# Reading an antibody interface with a BrnT toxin, mutant by mutant

The target was a BrnT family toxin from Cyanophyceae, the cyanobacteria. The site lay across several of its strands and the neighboring loops, taking in the N-terminal segment and a few helical residues.

Target sequence: MTIFMQFREFDWDQSKRYSNIEKHRIDFAAVPPIFDGHCLIREDNRQDYQEIRMCLLGQLNGIICYVVYTIRGETCRLISARRANERERRKYQESIPQDGDC

The binder was an antibody Fv, starting from these sequences: VH: EVQLVQSGAEVKKPGESLKISCKGSGYTFTSYRLGWVRQMPGKGLEWMGDIAPKNSRTTYSEKFKVQVTISADKSISTAYLQWSSLKASDTAMYYCARNEGDDESWSPFALEYWGQGTLVTVSS VL: DIVMTQTPLSLSVTPGQPASISCRSSQSLLIFNTFNSLHWYLQKPGQSPQLLIYKASNRASGVPDRFSGSGSGTDFTLKISRVEAEDVGVYYCSQYTNFRYTFGQGTKVEIK

Backbone model:
Amino acid sequence: MTIFMQFREFDWDQSKRYSNIEKHRIDFAAVPPIFDGHCLIREDNRQDYQEIRMCLLGQLNGIICYVVYTIRGETCRLISARRANERERRKYQESIPQDGDC
Amino acid sequence: EVQLVQSGAEVKKPGESLKISCKGSGYTFTSYRLGWVRQMPGKGLEWMGDIAPKNSRTTYSEKFKVQVTISADKSISTAYLQWSSLKASDTAMYYCARNEGDDESWSPFALEYWGQGTLVTVSS
Amino acid sequence: DIVMTQTPLSLSVTPGQPASISCRSSQSLLIFNTFNSLHWYLQKPGQSPQLLIYKASNRASGVPDRFSGSGSGTDFTLKISRVEAEDVGVYYCSQYTNFRYTFGQGTKVEIK
């Protein structure tokens, strides 16, 4: 499956799910709808990861979130999810098309 | 300002090796993939592959996977395209290209920045 | 690999008249129901390619508003509302999915 196609399934490590709730107050189980809205994506090149990791900025219940995931076949494996910082929110908002844009 | 500067034109004979270069400046070299595009005389554009310079992870078009080697030296912000044994059919213009974006290269992954091209001529 | 098919392959246009170029992909390019990973490039004679339109409909910096892109999924169109002499060259559509680019065959635009 390509990184630009809809995912059939989502999964995660359960201990990472728990720690993400404690750290960021975001449950991975609530994250999948973010992929149905306006998203910015890029490859995560910060470290030498064993598999390709993707970064996403998207909106979840009115809150702009930063999500790290990887793709395994048709499955999106969530690695972390947090609220976007100020710079990330500005970047996301700048990417949204506006009425009368042409 | 983002610039991609390629090595100069090459005239080679079949069977010789060749390594051409693309030097990136004006941006954080390790934050973006750098790709190679072939254009045979009078023909269209063909993406050959690219490299993530941070970890040297490459992706190749199936057509070019065993024909060329893509590499990078991040200490000098330079990517390379290499043949071990050139063929006459390798005669072409070769461009390097980087995806668009700000410092973080967020969507849409279009190729905004292009090098000037390196003409490679392989003839007896 | 995703195949990109352009029509026509050649186009001769009277200056000031509109032009339209079609691009069809072998698979949908719509990502996350949000954007189409479909881009248009212009290669003017003797020059490197330059980005013209990204994500199907967004003009790159410095591109005149006479250029517009449209379409979604598998069918895309580039339109030039009034062709000028400087618009001569070869137009390519491209896609980027699964870290791979593919280009259409190109459409050569000439002035009559």
């Amino acid at each position: 499956m390509t990184i630009f196609m809809q995912f059939r399934e989502f999964d995660w490590d359960q201990s990472k799910r728990y720690s993400n709730i404690e750290k960021h107050r975001i449950d991975f189980a609530a994250v999948p709808p973010i992929f149905d809205g306006h998203c910015l994506i890029r490859e995560d090149n910060r470290q030498d990861y064993q598999e390709i990791r993707m970064c996403l900025l998207g909106q979840l219940n009115g809150i702009i979130c930063y999500v790290v995931y990887t793709i395994r076949g048709e499955t999106c494996r969530l690695i972390s999810a947090r609220r976007a910082n100020e710079r990330e929110r500005r970047k996301y908002q700048e990417s949204i098309p506006q009425d009368g844009d042409c | 300002e983002v610039q991609l500067v390629q090595s100069g034109a090459e005239v080679k004979k079949p069977g010789e090796s060749l390594k051409i270069s693309c030097k990136g400046s004006g941006y954080t070299f390790t934050s973006y993939r750098l790709g190679w595009v072939r254009q045979m005389p009078g023909k269209g554009l063909e993406w050959m592959g690219d490299i993530a310079p941070k970890n040297s992870r490459t992706t190749y078009s199936e057509k070019f996977k065993v024909q060329v080697t893509i590499s990078a030296d991040k200490s000098i912000s330079t990517a390379y395209l290499q043949w071990s044994s050139l063929k006459a059919s390798d005669t072409a213009m070769y461009y390097c290209a980087r995806n668009e974006g700000d410092d973080e290269s967020w969507s849409p992954f279009a190729l905004e920045y292009w090098g000037q091209g390196t003409l490679v001529t392989v003839s007896s | 690999d995703i195949v990109m098919t352009q029509t026509p392959l050649s186009l001769s246009v009277t200056p000031g008249q509109p032009a339209s170029i079609s691009c069809r992909s072998s698979q949908s390019l719509l990502i996350f129901n949000t954007f189409n990973s479909l881009h248009w490039y212009l290669q003017k004679p003797g020059q490197s390619p330059q980005l013209l339109i990204y994500k199907a409909s967004n003009r790159a910096s410095g591109v005149p508003d006479r250029f517009s892109g449209s379409g979604s999924g598998t069918d895309f169109t580039l339109k030039i509302s009034r062709v000028e002499a400087e618009d001569v060259g070869v137009y390519y559509c491209s896609q980027y999915t699964n870290f791979r680019y593919t280009f259409g065959q190109g459409t050569k635009v000439e002035i009559k």

Every structure here was computed, and every verdict on binding came from a prediction rather than a measurement. Antibody residues carry H: for the heavy chain or L: for the light chain, while target residues have no prefix. Numbering is sequential along each chain. Each mutant was made from the running best and compared with it.

## 1. H:N99R

Changing N to R at position 99 of the heavy chain was predicted to strengthen binding. The asparagine, in CDR-H3, had no steady contact with the target, whereas arginine formed a salt bridge with E43, a strand residue already paired with H:R33. A longer, positively charged side chain probably helped by reaching that carboxylate.

Nearby, H:E104 gained a backbone hydrogen bond to R42, and H:F109 lost its contact with that residue. This mutant became the running best.

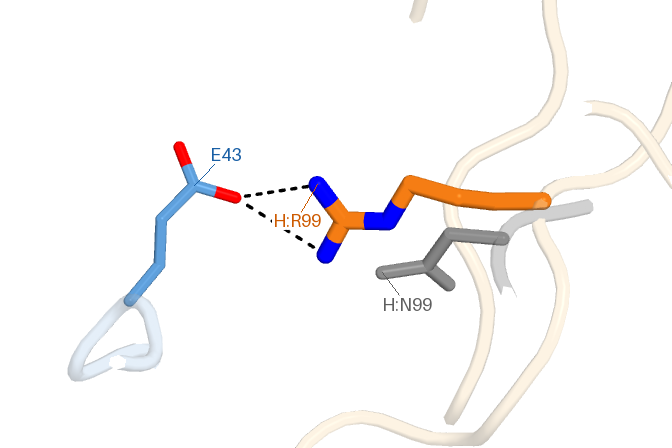
H:N99R is shown beside E43, with the old side chain in gray, the new one in orange and the target in blue. Throughout, dashed lines are the polar contacts of just the one model drawn; some don't hold up in repeat predictions, and the text doesn't count them.

## 2. L:T97N

The mutant with T to N at position 97 of the light chain ranked lower. Threonine, in CDR-L3, had rested against T2 near the target's N terminus, but asparagine only grazed T2, I3 and F4. H:F109 also lost its contact with I41. The compact, branched threonine may have fitted this spot better, and it was retained.

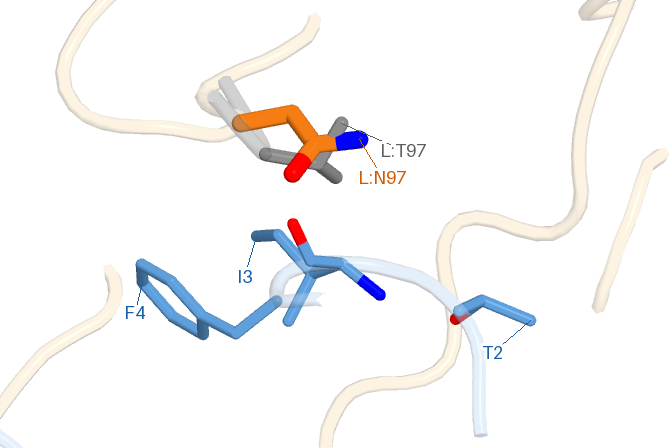
L:T97N is shown with target residues T2, I3 and F4.

## 3. H:R33K and H:S107N

Two heavy-chain mutations, R to K at position 33 and S to N at position 107, together ranked far higher. In CDR-H1, lysine kept the salt bridge that arginine had made with E43. In CDR-H3, asparagine preserved serine's hydrogen bonding to the I41 backbone and added packing against L40.

Elsewhere, H:A52 and H:N55 settled against N45 and L:N98 met I3, while L:T97 left T2. A closer fit across several loops may explain the gain, though neither mutation was tested alone. Both were carried forward.

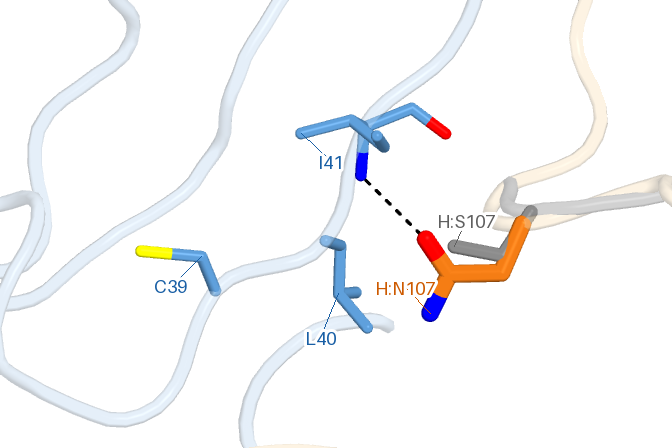
H:S107N is shown alongside target residues C39, L40 and I41.

## 4. H:E100I

With E to I at position 100 of the heavy chain, the design ranked about the same. Neither side chain made a lasting target contact from this CDR-H3 position, which may be why trading a charge for a hydrocarbon mattered so little. New contacts of L:F32 with F4 and of L:F35 with I41 brought no evident benefit, and the running best kept its glutamate.

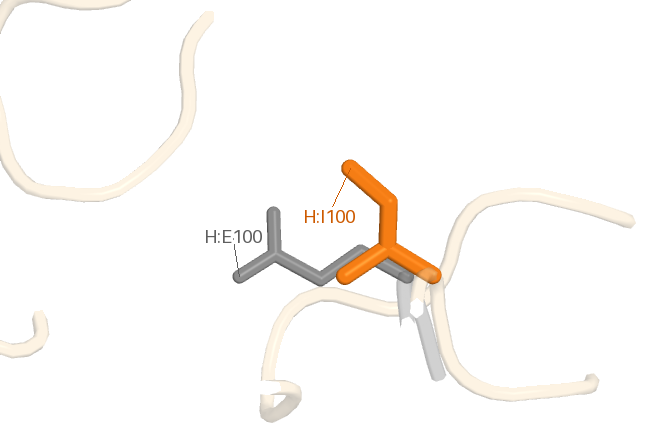
H:E100I is shown with no target residue close enough to be drawn.

## 5. L:T97L

Mutating T to L at position 97 of the light chain was predicted to weaken binding. In the running best, threonine now lay against M5, whereas leucine merely brushed F4. The contacts of H:N55 with N45 and H:F109 with F4 also disappeared.

Since polar asparagine and nonpolar leucine both fell short, size and shape seemed to matter more here than polarity. Threonine stayed.

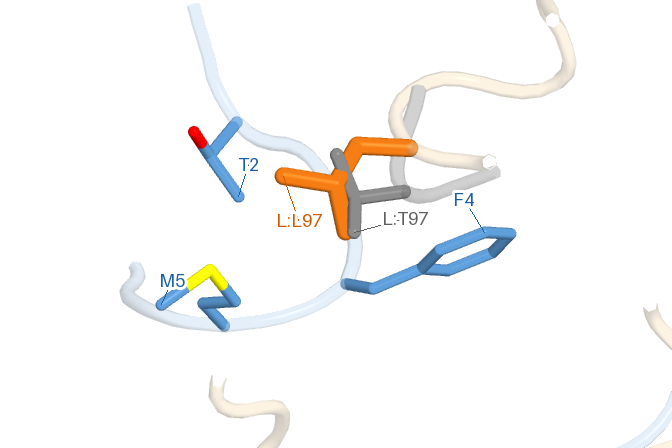
L:T97L is shown near target residues T2, F4 and M5.

## 6. L:F32G

The mutant carrying F to G at position 32 of the light chain was expected to be a weaker binder. This CDR-L1 ring had nestled into a hydrophobic patch formed by the target's M5, F7, F35, C39 and I41. Glycine, with no side chain, made only glancing contact with F35, D36, G37 and C39.

The antibody also shifted on the target. L:I31 reached I41 and L:F99 reached R42, but H:N55 and H:R57 lost their hydrogen bonds to the backbones of Q47 and Y49, respectively. The ring probably both covered the patch and helped position the Fv, and it was kept.

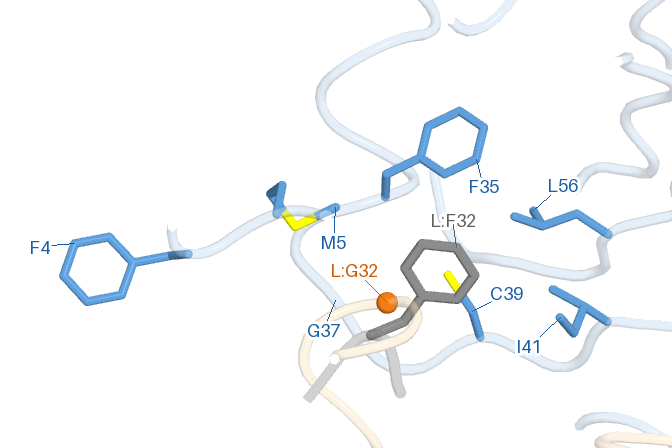
L:F32G is shown among target residues including M5, F35, C39 and I41.

## 7. L:F32W and L:N98Y

Combining F to W at position 32 with N to Y at position 98, both in the light chain, was predicted to destabilize the complex. Tryptophan covered much the same patch as phenylalanine, exchanging M5 for Q6. In CDR-L3, tyrosine gave up asparagine's contact with I3 and only skimmed F4 and Q6.

The heavy chain lost packing against N45 and F4 as well. The added bulk may have been hard to accommodate, but the cost could not be assigned to either mutation. Neither was carried forward.

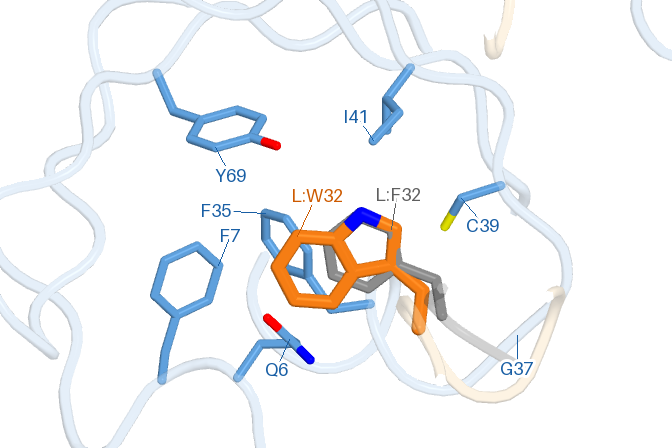
L:F32W is shown with target residues including Q6, F7, F35, C39 and I41.

## 8. H:W106I

The mutant with W to I at position 106 of the heavy chain ranked far worse. This CDR-H3 tryptophan had spread across the strand residues L40, I41, R42, C55, L56, L57 and Y66, and reached K91 in a helix. Isoleucine held on to L40 alone.

Gains elsewhere, including a backbone hydrogen bond from H:D103 to R42, did not compensate. A short, branched side chain apparently could not bury the surface that the broad indole ring had covered, and tryptophan remained.

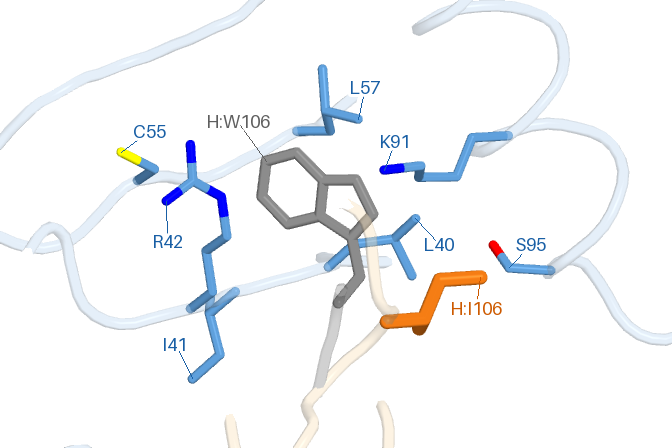
H:W106I is shown with target residues including L40, I41, R42, L57 and K91.

## 9. H:W106L

Changing W to L at position 106 of the heavy chain was predicted to weaken binding greatly. Leucine retained more contact than isoleucine had, touching L40, I41, R42, L57 and K91, but it missed C55, L56 and Y66. The backbone hydrogen bond to R42 passed from H:E104 to H:D103.

Together, the two replacements suggested that hydrophobicity alone was insufficient, and that this surface suited tryptophan's size and flat shape. The running best was unchanged.

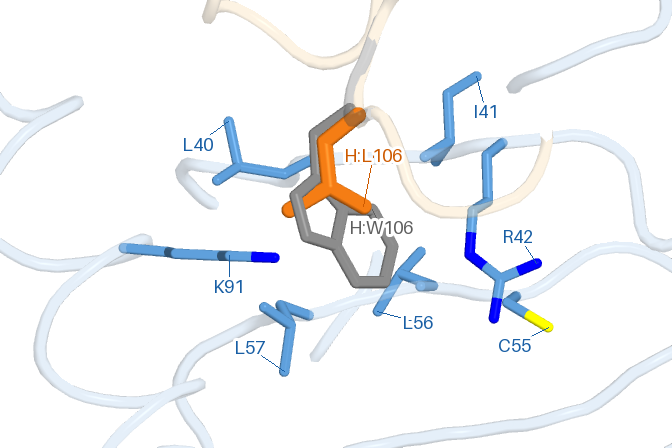
H:W106L is shown against target residues L40, I41, R42, C55, L56, L57 and K91.

## 10. L:T34Q

With T to Q at position 34 of the light chain, the design ranked lower. Threonine, in CDR-L1, had leaned on H38 and hydrogen-bonded to the backbones of G37 and C39. Glutamine kept all of this and added a hydrogen bond to H38, while H:N55 gained contact with Q47.

The contacts did not explain the result, a reminder that an extra hydrogen bond need not improve a design. Threonine was retained.

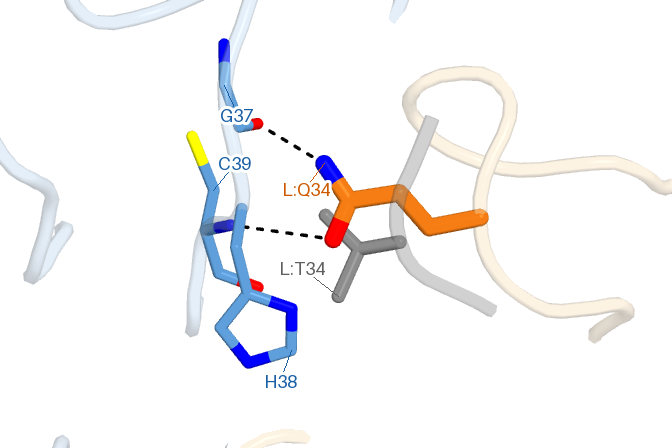
L:T34Q is shown beside target residues G37, H38 and C39.

## 11. L:F99Y

Mutating F to Y at position 99 of the light chain was expected to give a weaker binder. The CDR-L3 phenylalanine had sat among the nonpolar F4, I52, M54 and I71. Tyrosine kept I52 and M54 but traded F4 and I71 for I3 and E43. Among other changes, H:N55 moved its packing from N45 to Q47.

The added hydroxyl may have been poorly suited to these greasy surroundings, altering how the ring sat. The mutation was dropped.

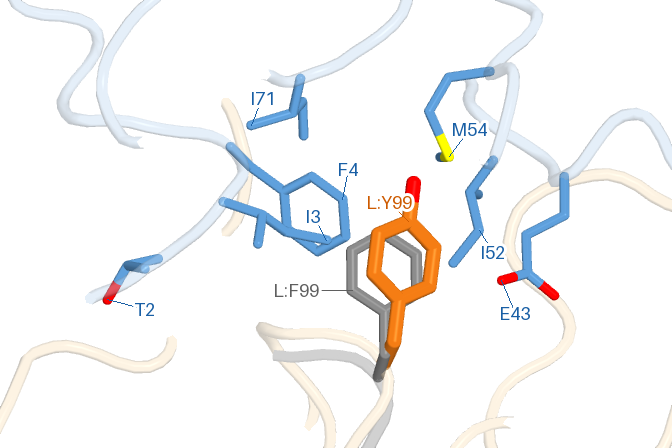
L:F99Y is shown with target residues including I3, F4, E43, I52, M54 and I71.

## 12. L:F99W

Changing F to W at position 99 of the light chain was predicted to destabilize the complex. Tryptophan still met I52, M54 and I71, and it both touched and hydrogen-bonded to E43. However, it lost F4, as did L:Y96, and H:A52 and H:N55 no longer rested against N45.

As with tyrosine, a larger ring bearing a polar group seemed to disturb the surrounding fit. Phenylalanine stayed in the running best.

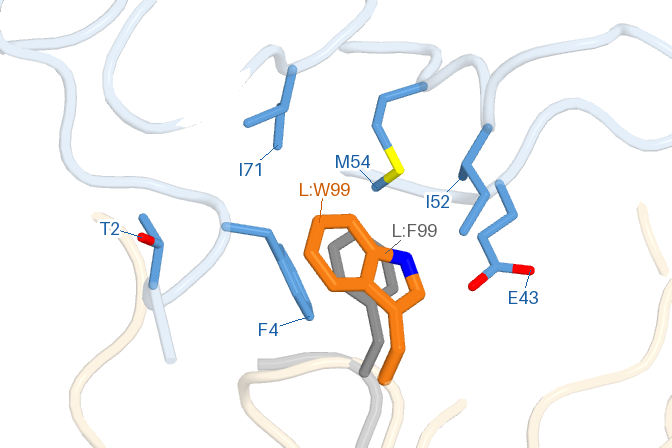
L:F99W is shown among target residues T2, F4, E43, I52, M54 and I71.

## 13. L:N33Y and L:Y96S

The light-chain pair of N to Y at position 33 and Y to S at position 96 ranked worse. In CDR-L1, asparagine's hydrogen bond to the D36 backbone gave way to tyrosine packing against that residue. In CDR-L3, the small serine lost tyrosine's contact with F4 and found no steady replacement.

L:F32 gained L56 and L:F99 gained R42, but CDR-H2 lost packing at N45 and its hydrogen bond to the Y49 backbone. Either mutation, or both, could have been responsible, and neither was kept.

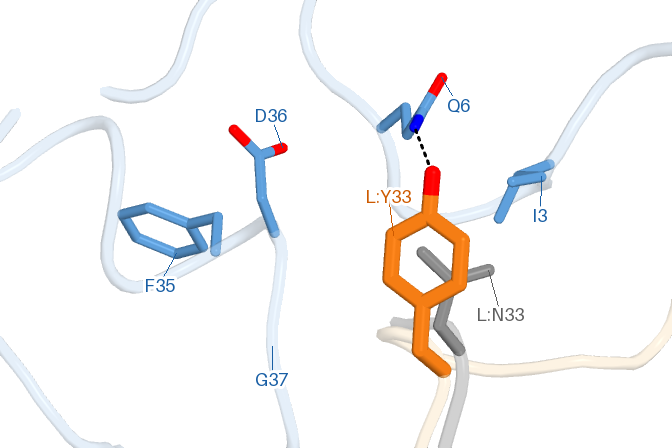
L:N33Y is shown near target residues I3, Q6, F35, D36 and G37.

## 14. H:P108L

Mutating P to L at position 108 of the heavy chain was predicted to stabilize the complex. Proline had only grazed I41, and leucine had no steady target contact, so direct packing did not account for the gain.

Next door, however, H:N107 gained a hydrogen bond to the C39 backbone. L:F35 also picked up I41, while L:I31 lost M5. Proline restricts the backbone, and replacing it may have let CDR-H3 settle more favorably. This mutant became the running best.

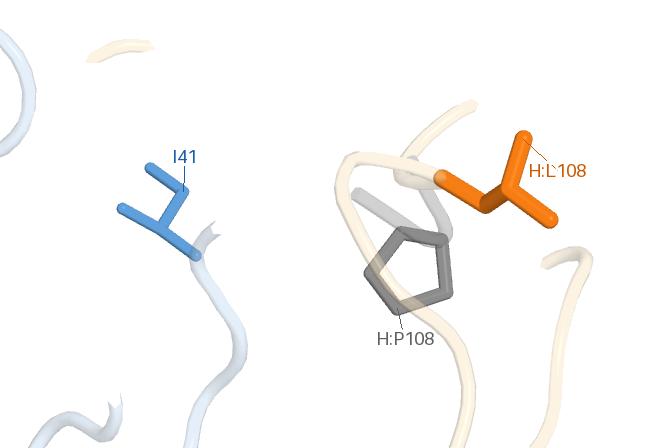
H:P108L is shown with target residue I41.

## 15. H:R99K and L:I31F

Pairing R to K at position 99 of the heavy chain with I to F at position 31 of the light chain was predicted to weaken binding. Lysine kept the positive charge but lost the salt bridge, making only faint contact with E43. In CDR-L1, phenylalanine lay against Q6 and I41, whereas isoleucine had touched F4.

H:K33 added packing against E43, and H:N55 lost its packing against N45. The missing salt bridge was a plausible cause, consistent with the first mutant, although the light-chain mutation may have contributed. Both were discarded.

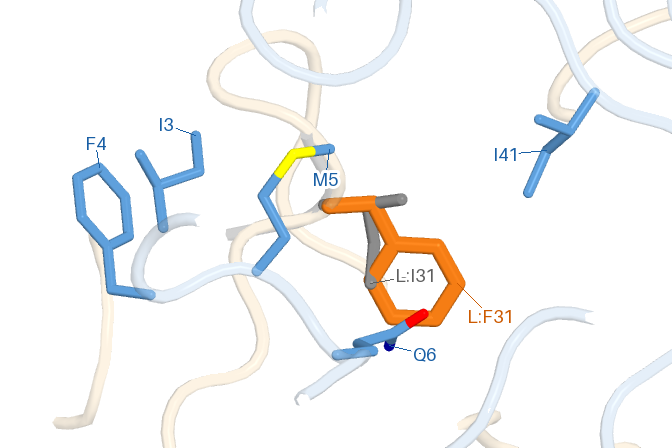
L:I31F is shown with target residues I3, F4, M5, Q6 and I41.

## The best design

Mutant 14 was the best overall and ranked far higher than the start. Its mutations were all in the heavy chain: R to K at position 33, N to R at position 99, S to N at position 107 and P to L at position 108.

Final sequences: VH: EVQLVQSGAEVKKPGESLKISCKGSGYTFTSYKLGWVRQMPGKGLEWMGDIAPKNSRTTYSEKFKVQVTISADKSISTAYLQWSSLKASDTAMYYCARREGDDESWNLFALEYWGQGTLVTVSS VL: DIVMTQTPLSLSVTPGQPASISCRSSQSLLIFNTFNSLHWYLQKPGQSPQLLIYKASNRASGVPDRFSGSGSGTDFTLKISRVEAEDVGVYYCSQYTNFRYTFGQGTKVEIK

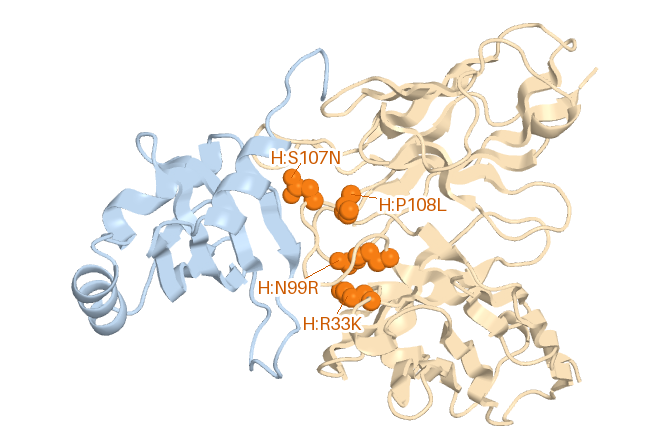
The final complex is shown with the target in pale blue, the binder in pale orange and the side chains that differ from the start as orange spheres.

## What this target wants from a binder

The predictions favored well-fitted aromatic side chains over the target's hydrophobic surfaces. The clearest case was tryptophan at H:106, spanning the strands around L40, I41 and L57. Phenylalanine was preferred at L:32, against F7, F35, C39 and I41, and at L:99, against I52, M54 and I71.

Among polar contacts, they favored arginine at H:99 to reach E43. Lysine at H:33, also bridging to E43, and asparagine at H:107, bonded to the backbone of C39 and I41, were favored as a pair. Leucine was preferred to proline at H:108, probably for an indirect effect on the loop, and compact threonines suited L:34 and L:97.

The changes to avoid, by these predictions, were swapping the tryptophan at H:106 for a smaller aliphatic residue, removing the ring at L:32, using a larger or more polar ring at L:99, and enlarging either threonine. At L:34 and L:99, even a new hydrogen bond did not make a bigger side chain worthwhile.